# Tracing the interface of a helical minibinder for a UPF0145 protein

The starting design was a 77-residue minibinder that lay with its second and fourth helices against UPF0145 protein GX808_05335, from a Syntrophomonadaceae bacterium.

Target sequence: MIITTTQTIENRSIQEYLGLVAGESIMEAHAAKEILNGIANNKDEASEIYKSKMTQARLSAIAEMIAKAEKMGADAIVAIGFNYQVIHDEMLMFATSGTAVKLAESALSM

Starting binder: HSLKEKIKERFKNPEMRKLAEALLKLAEALKESGSPDNEALYEAAKNLIIEAIENPDMSDEEFEKKADVIVDKFESQ

Here is the predicted structure of the unmutated complex.
């Protein structure tokens, strides 16, 4: 399966749009507060600490999105995006989304 | 013999094992794209997993920090 943040894949036409796929992961409030403080201060060290504590959540959400697209029989996920949100004051959600598609045969594969 | 089996042997901490397995899943998806950027990310993720397997001295923190760089690059494409 091909994955990309772009809306298209070079040299591969989209044959069918299968629909939205998404993945999400939620962190406890203590980590969410530290993450918010790092972002608000816009410091390189704080930004690095924030991303490091989120690494498992980010990968878990991405893996979930890929698994959903595989279940749909997708050839690719395009237009992948990422979002962070605080929920109920004390939870941070990391979400990823994209569009699951079927690809046409390559024009060069005749 | 698979990287998935080697990950289970290398990472005894369940949280770290899940992290490595998710990184492998991302790497497998990147392998098929054919784009130069995704090929570079695939190689970086694969090489990190192999490095961790071959170097038991690599700490969990070091593995996690290196994995974070790969995910950052993927998100910023």

All structures and binding outcomes described here were computed, not measured.

On binder helix 2, Leu19, Ala22 and Leu23 gathered around Leu59 of a target helix, while Lys25 formed a salt bridge with target Glu70. Binder Ala29, Leu30, Glu32 and Asn38 met the target's N-terminal segment. On binder helix 4, Val71 lay against target Arg58 and Leu59, Phe74 rested on target Ile3, Ile62 and Phe82, and Asp68, Asp72 and Glu75 paired with target Arg58.

Each candidate was made from, and compared with, the best design so far, called the template.

## 1. E15M and A29L

Together, E15M and A29L were predicted to weaken binding greatly. In the template, binder Glu15 only grazed target Gln56, while Ala29 sat against target Ile3. The candidate could not be placed reliably, so its contacts were unknown. Leucine may have been too bulky for the alanine's space, though neither change was tested alone.

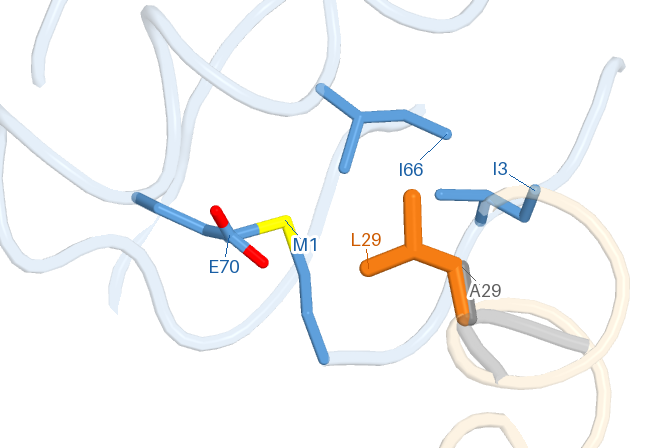
A29L, overlaid on the template's pose, near target Met1, Ile3 and Ile66, with the old side chain gray, the new one orange and target residues blue. Dashes in these pictures mark polar contacts in a single prediction; the discussion ignores those that don't recur across predictions.

## 2. L26F, K65P, D72E and E75P

Computed binding fell steeply with L26F, K65P, D72E and E75P. No dependable pose emerged. Binder Leu26 and Lys65 had made only light contact, but Asp72 and Glu75 had both paired with target Arg58. Proline lacks a backbone amide hydrogen, so introducing it twice plausibly disrupted helix 4, obscuring any effect of the other changes.

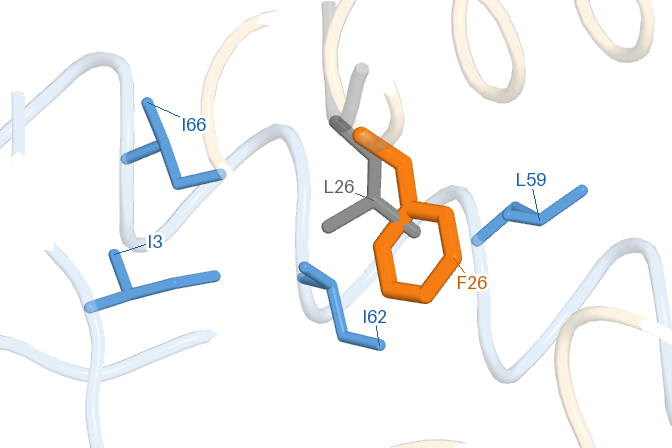
L26F beside target Ile3, Leu59, Ile62 and Ile66.

## 3. L26I, E64D, D68E and V71L

The combination of L26I, E64D, D68E and V71L was predicted to be advantageous. Binder Ile26 settled against target Leu59 and Ile62, which leucine had only brushed. The shorter Asp64 formed hydrogen bonds with target Ser52 and Gln56, where glutamate had made little contact.

Binder Glu68 stayed against target Thr55 but gave up the aspartate's hydrogen bond to it and salt bridge to target Arg58. Leu71 kept the valine's partners, target Arg58 and Leu59. Closer nonpolar packing and new hydrogen bonds may have outweighed the losses. This candidate became the template, with all four changes.

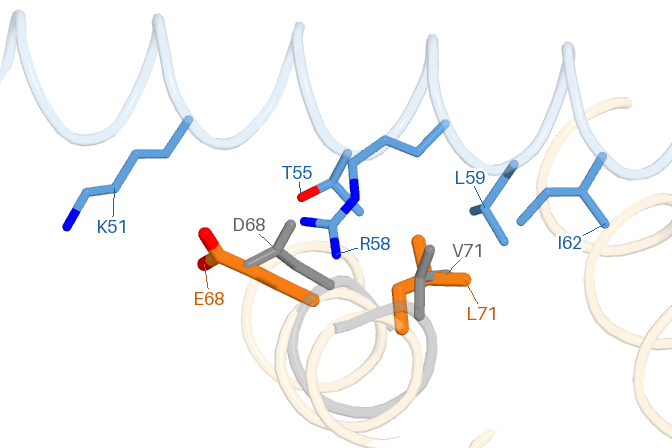
D68E and V71L, with the old binder overlaid on the new pose, near target Lys51, Thr55, Arg58 and Leu59.

## 4. A22Y and L30M

With A22Y and L30M, the candidate was expected to be a weaker binder. Binder Tyr22 reached beyond the alanine's partner, target Leu59, to Ser60 and Ala63, and Met30 kept the contact with target Ile3. However, binder Glu32 lost its hydrogen bond to the backbone of target Met1. Covering more surface did not ensure a better predicted fit.

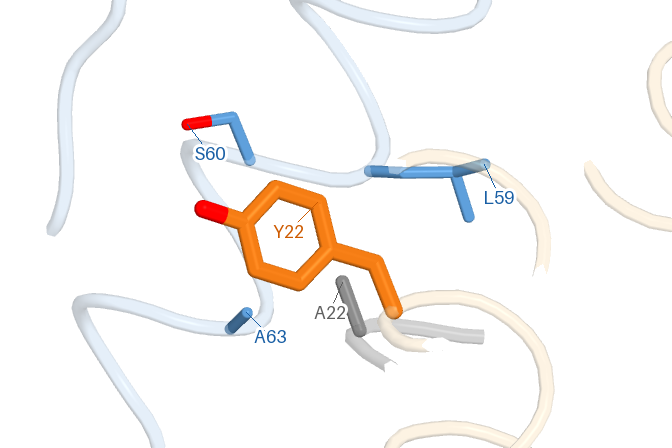
A22Y beside target Leu59, Ser60 and Ala63.

## 5. E68Y and F74R

E68Y and F74R were predicted to be severely damaging, and left the binder's position uncertain. Binder Glu68 had touched target Thr55, while Phe74 had nestled among target Ile3, Thr5, Ile62 and Phe82. Arginine would put a charge into that largely nonpolar patch, a likely cost, although the tyrosine may also have contributed.

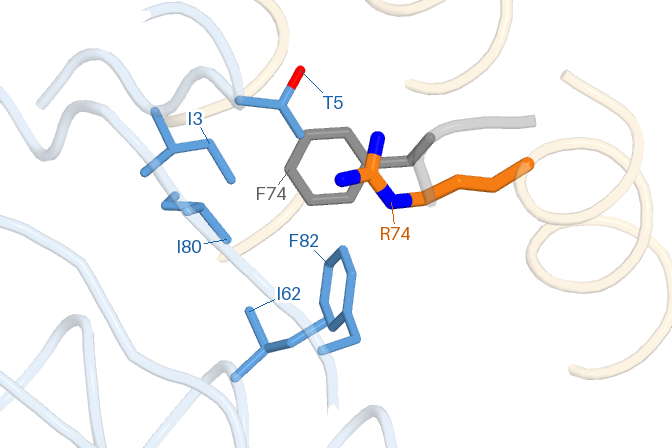
F74R among target Ile3, Thr5, Ile62, Ile80 and Phe82.

## 6. K25A and L71V

Computed binding went down with K25A and L71V. Binder Lys25 had laid its hydrocarbon stem along target Ile66 and its charged tip by target Glu70; alanine did neither. Val71 still met target Arg58 and Leu59. Binder Ile26 gained contacts, but Ala29 slipped off target Ile3. The missing salt bridge and the shorter side chain at 71 were both plausible costs.

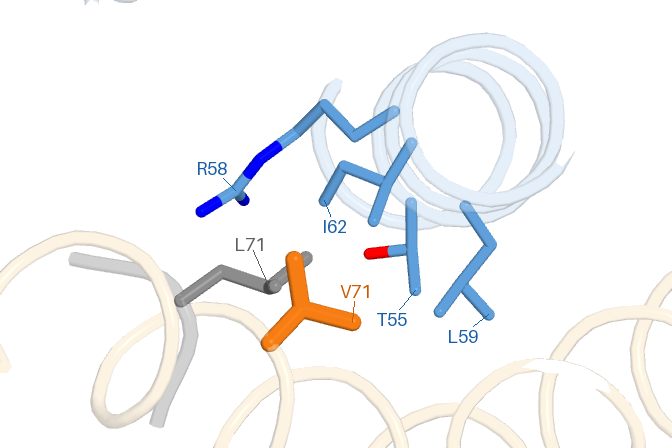
L71V near target Thr55, Arg58, Leu59 and Ile62.

## 7. N38V and L71M

The pair N38V and L71M was predicted to be very harmful. The model found no trustworthy arrangement for the complex. Binder Asn38 lay at the fringe of target Ile3 and Thr4 in the template, and valine would remove its capacity for side-chain hydrogen bonds. Methionine, though nonpolar, is more flexible than leucine and may have fitted less well against target Arg58 and Leu59.

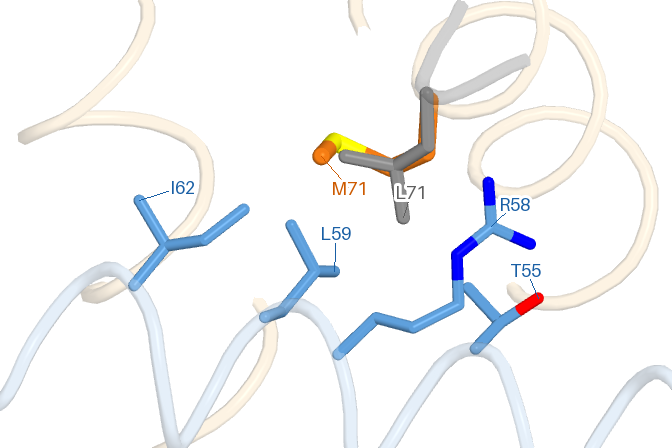
L71M near target Thr55, Arg58, Leu59 and Ile62.

## 8. L30Y and F74E

A far weaker binder was expected from L30Y and F74E. Again the pose was unresolved. Both original binder residues had touched target Ile3. Tyrosine added bulk at 30, and glutamate replaced the ring at 74 with a carboxylate that is costly to shield from water. With the arginine result, this suggested that the patch disfavored either charge.

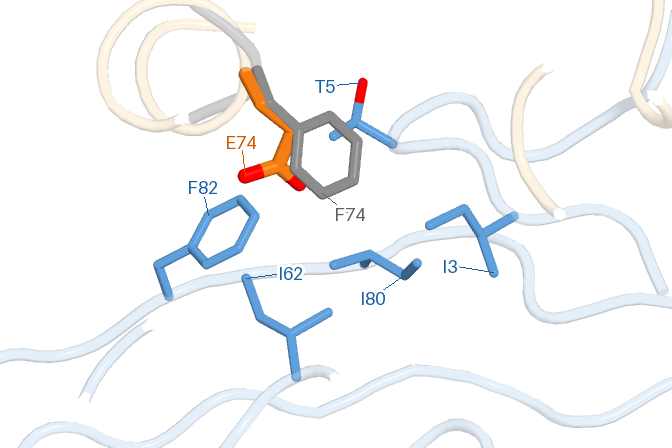
F74E, overlaid on the template's pose, among target Ile3, Ile62, Ile80 and Phe82.

## 9. E9L and S33G

E9L and S33G were predicted to strengthen binding. Binder position 9, in helix 1, had no lasting target contact before or after. In a binder loop, Ser33 had skimmed target Ile2, Ile3 and Ile9, while glycine skimmed only Ile2. Binder Lys25 regained contact with target Ala63, but Ala29 lost a backbone hydrogen bond to target Ile3.

These contacts did not explain the gain; an effect on the binder's own fold was possible. Both changes entered the template.

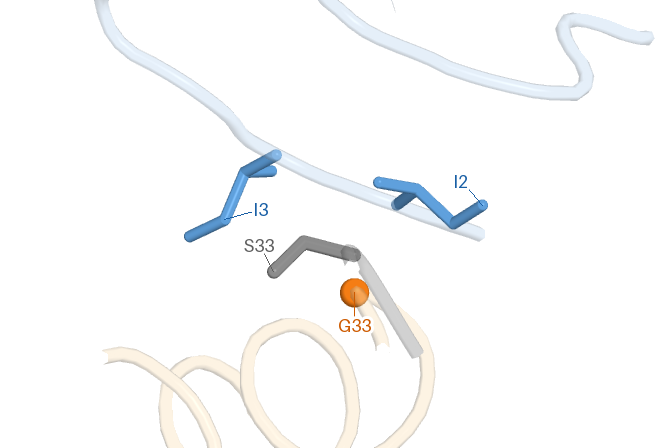
S33G beside target Ile2 and Ile3.

## 10. L30K and L71I

Computed binding dropped sharply with L30K and L71I, and no credible pose remained. Lysine introduced a charge where binder Leu30 had covered target Ile3. Isoleucine matches leucine in size but branches nearer the backbone, which may have altered the fit against target Arg58 and Leu59. Either change could have been responsible.

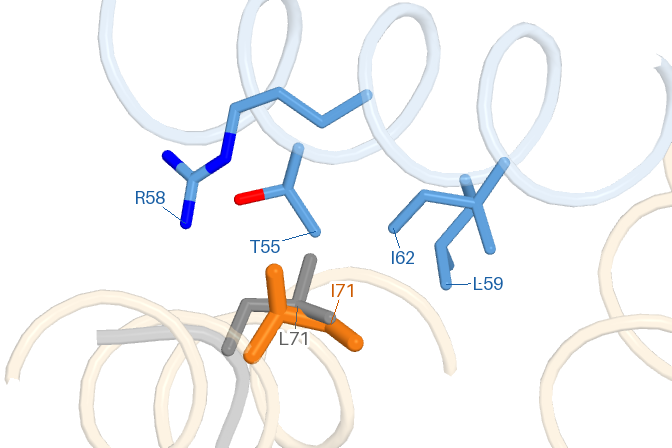
L71I near target Thr55, Arg58, Leu59 and Ile62.

## 11. E32A and L71V

Combining E32A with L71V was predicted to weaken binding substantially. Binder Glu32 had rested on target Met1 and hydrogen-bonded to its backbone, whereas alanine merely brushed target Ile2. Val71 retained the leucine's partners, but binder Asp64 lost hold of target Gln56. Both candidates that restored valine had fared worse, hinting that leucine filled this site better.

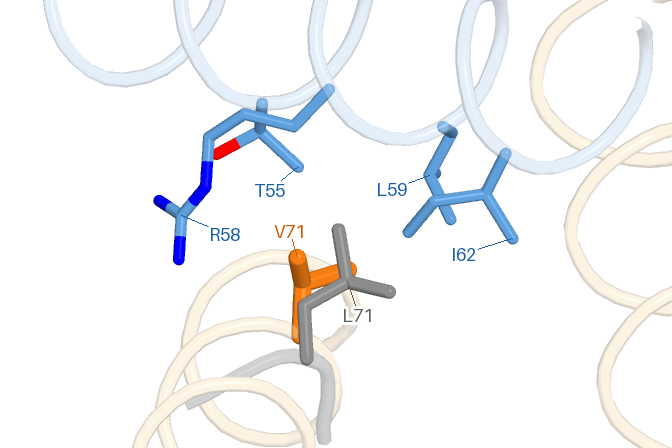
L71V near target Thr55, Arg58, Leu59 and Ile62.

## 12. E15K and L30E

E15K and L30E were predicted to be highly damaging. Binder Lys15 formed a hydrogen bond to target Gln56, where glutamate had made no stable contact. Glu30 left the leucine's partner, target Ile3, for Ile2 and a salt bridge with target Arg12.

Other hydrogen bonds appeared, but binder Ile26 lost target Leu59 and Glu32 lost its bond to target Met1. The new polar contacts apparently could not repay the disturbed packing.

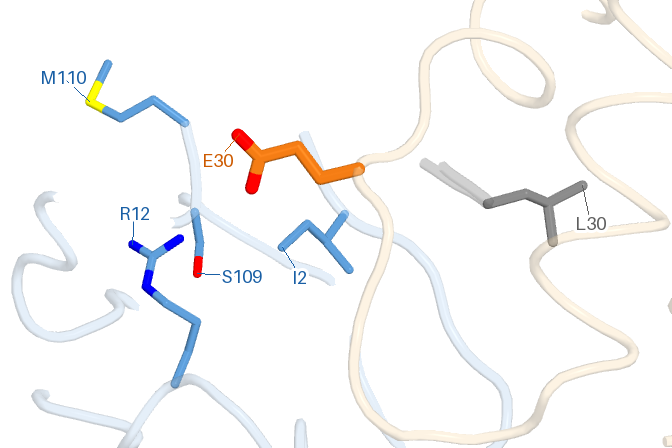
L30E, with the old binder overlaid on the new pose, near target Ile2 and Arg12.

## 13. I26L and A67G

With I26L and A67G, computed binding went down a long way. Binder Leu26 only grazed target Leu59 and Ile62, against which isoleucine had fitted closely, echoing the difference seen in candidate 3. Binder Ala67 had touched target Thr55 and Leu59 lightly, and glycine kept only the light touch on Thr55. Glycine also tends to destabilize helices, so both changes were suspect.

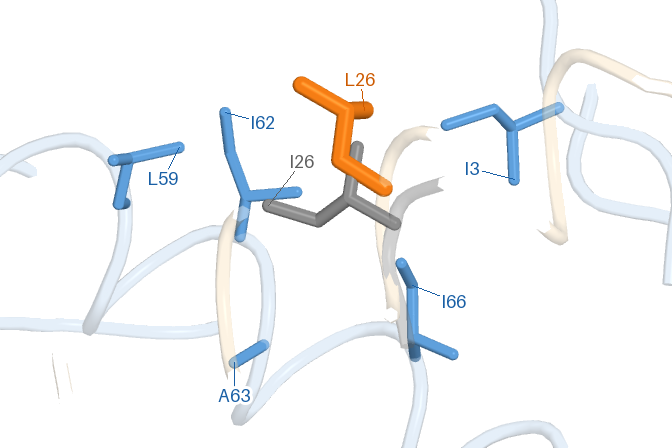
I26L beside target Ile3, Leu59, Ile62, Ala63 and Ile66.

## 14. K4E and L19A

The changes K4E and L19A were predicted to be helpful. Binder position 4 stayed clear of the target, and Ala19 largely gave up the leucine's contacts with target Gln56 and Leu59. Elsewhere, binder Glu15 gained a salt bridge with target Lys53, Lys25 reached target Ala67, and Phe74 reached target Thr4.

The smaller side chain may have let the binder seat itself better, although a contribution from K4E could not be excluded. This candidate became the template.

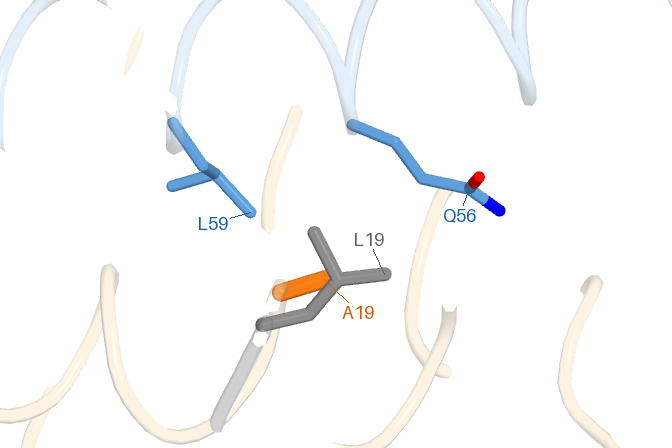
L19A beside target Gln56 and Leu59.

## 15. L23I and N38Q

A much weaker binder was expected after L23I and N38Q. Binder Ile23 still met target Leu59, and Gln38 preserved the asparagine's hydrogen bond to the backbone of target Ile3. Yet binder Lys25 lost target Ala67, and Phe74 lost target Thr4 and Thr5. These conservative changes may have shifted the binder enough to loosen contacts elsewhere.

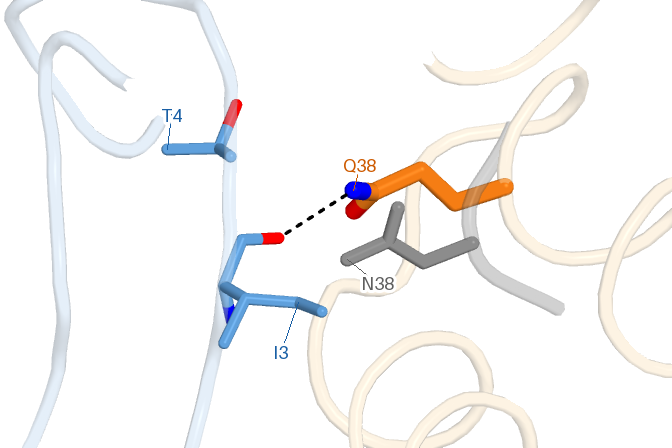
N38Q beside target Ile3 and Thr4.

## 16. A19V and E75I

A19V with E75I was predicted to be very harmful. Binder Val19 restored closer contact with target Gln56 and Leu59. Ile75 touched target Arg58 and Phe82 but could not reproduce the glutamate's salt bridge to Arg58 or hydrogen bond to target Tyr84. Binder Phe74 also lost target Thr4 and Ile80. The missing polar bonds were a likely cost, perhaps compounded by bulk at 19.

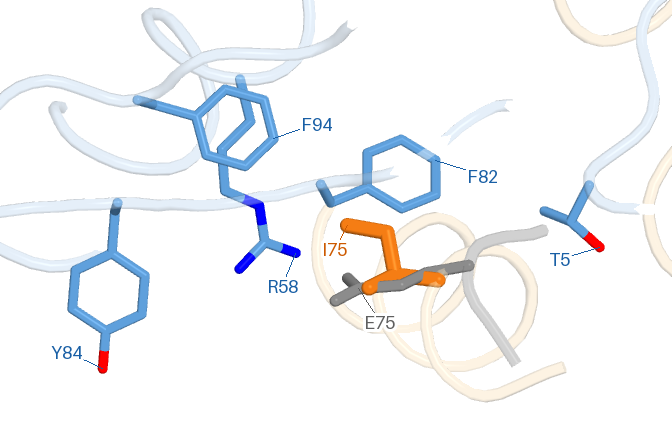
E75I among target Arg58, Phe82 and Tyr84.

## 17. A19L and D37E

Computed binding declined with A19L and D37E. Binder position 37 had no persistent target contact in either form. Leu19 again lay against target Gln56 and Leu59, but the contacts gained in candidate 14, with target Lys53, Ala67 and Thr4, disappeared. Because Glu4 was still present, this reversal supported the inference that a small residue at 19 helped the rest of the interface engage.

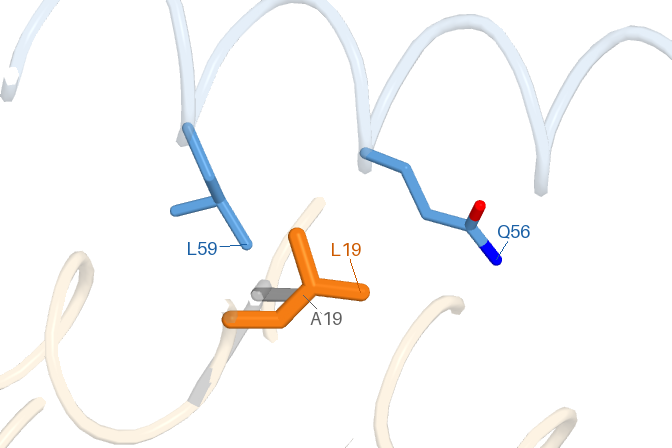
A19L beside target Gln56 and Leu59.

## The final design

Candidate 14 was the best overall, with a confidently modelled interface and far stronger predicted binding than the start. It carried K4E, E9L, L19A, L26I, S33G, E64D, D68E and V71L.

Final binder: HSLEEKIKLRFKNPEMRKAAEALLKIAEALKEGGSPDNEALYEAAKNLIIEAIENPDMSDEEFDKKAEVILDKFESQ

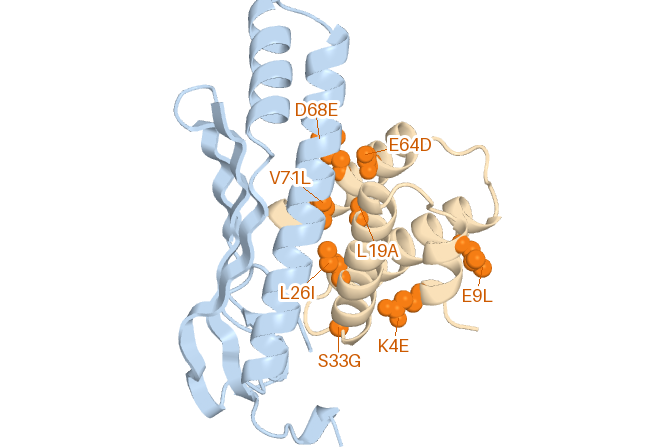
The final complex, with the target pale blue, the binder pale orange and side chains that differ from the start shown as orange spheres.

## What the target wants from a binder

The predictions favored a closely fitted nonpolar center. Binder Ala22, Leu23, Ile26 and Leu71 surrounded target Leu59, while Ala29, Leu30 and Phe74 covered target Ile3, with the ring extending to target Ile80 and Phe82. Shape appeared to matter: the favored designs had isoleucine at 26, leucine at 71 and a small alanine at 19.

Around that center, they favored matched polar partners: acidic binder residues at 72 and 75 for target Arg58, lysine at 25 for target Glu70, and glutamate at 15 for target Lys53. The short side chains of binder Asp64 and Asn38 supplied hydrogen bonds, the former to target Ser52 and Gln56 and the latter to the backbone of target Ile3, while Glu32 covered target Met1.

The predictions disfavored charges at binder positions 30 and 74, extra bulk at 19, 22 and 29, loss of the acid at 75, and proline or glycine within helix 4. Because every candidate combined changes, these preferences remained inferences rather than isolated effects.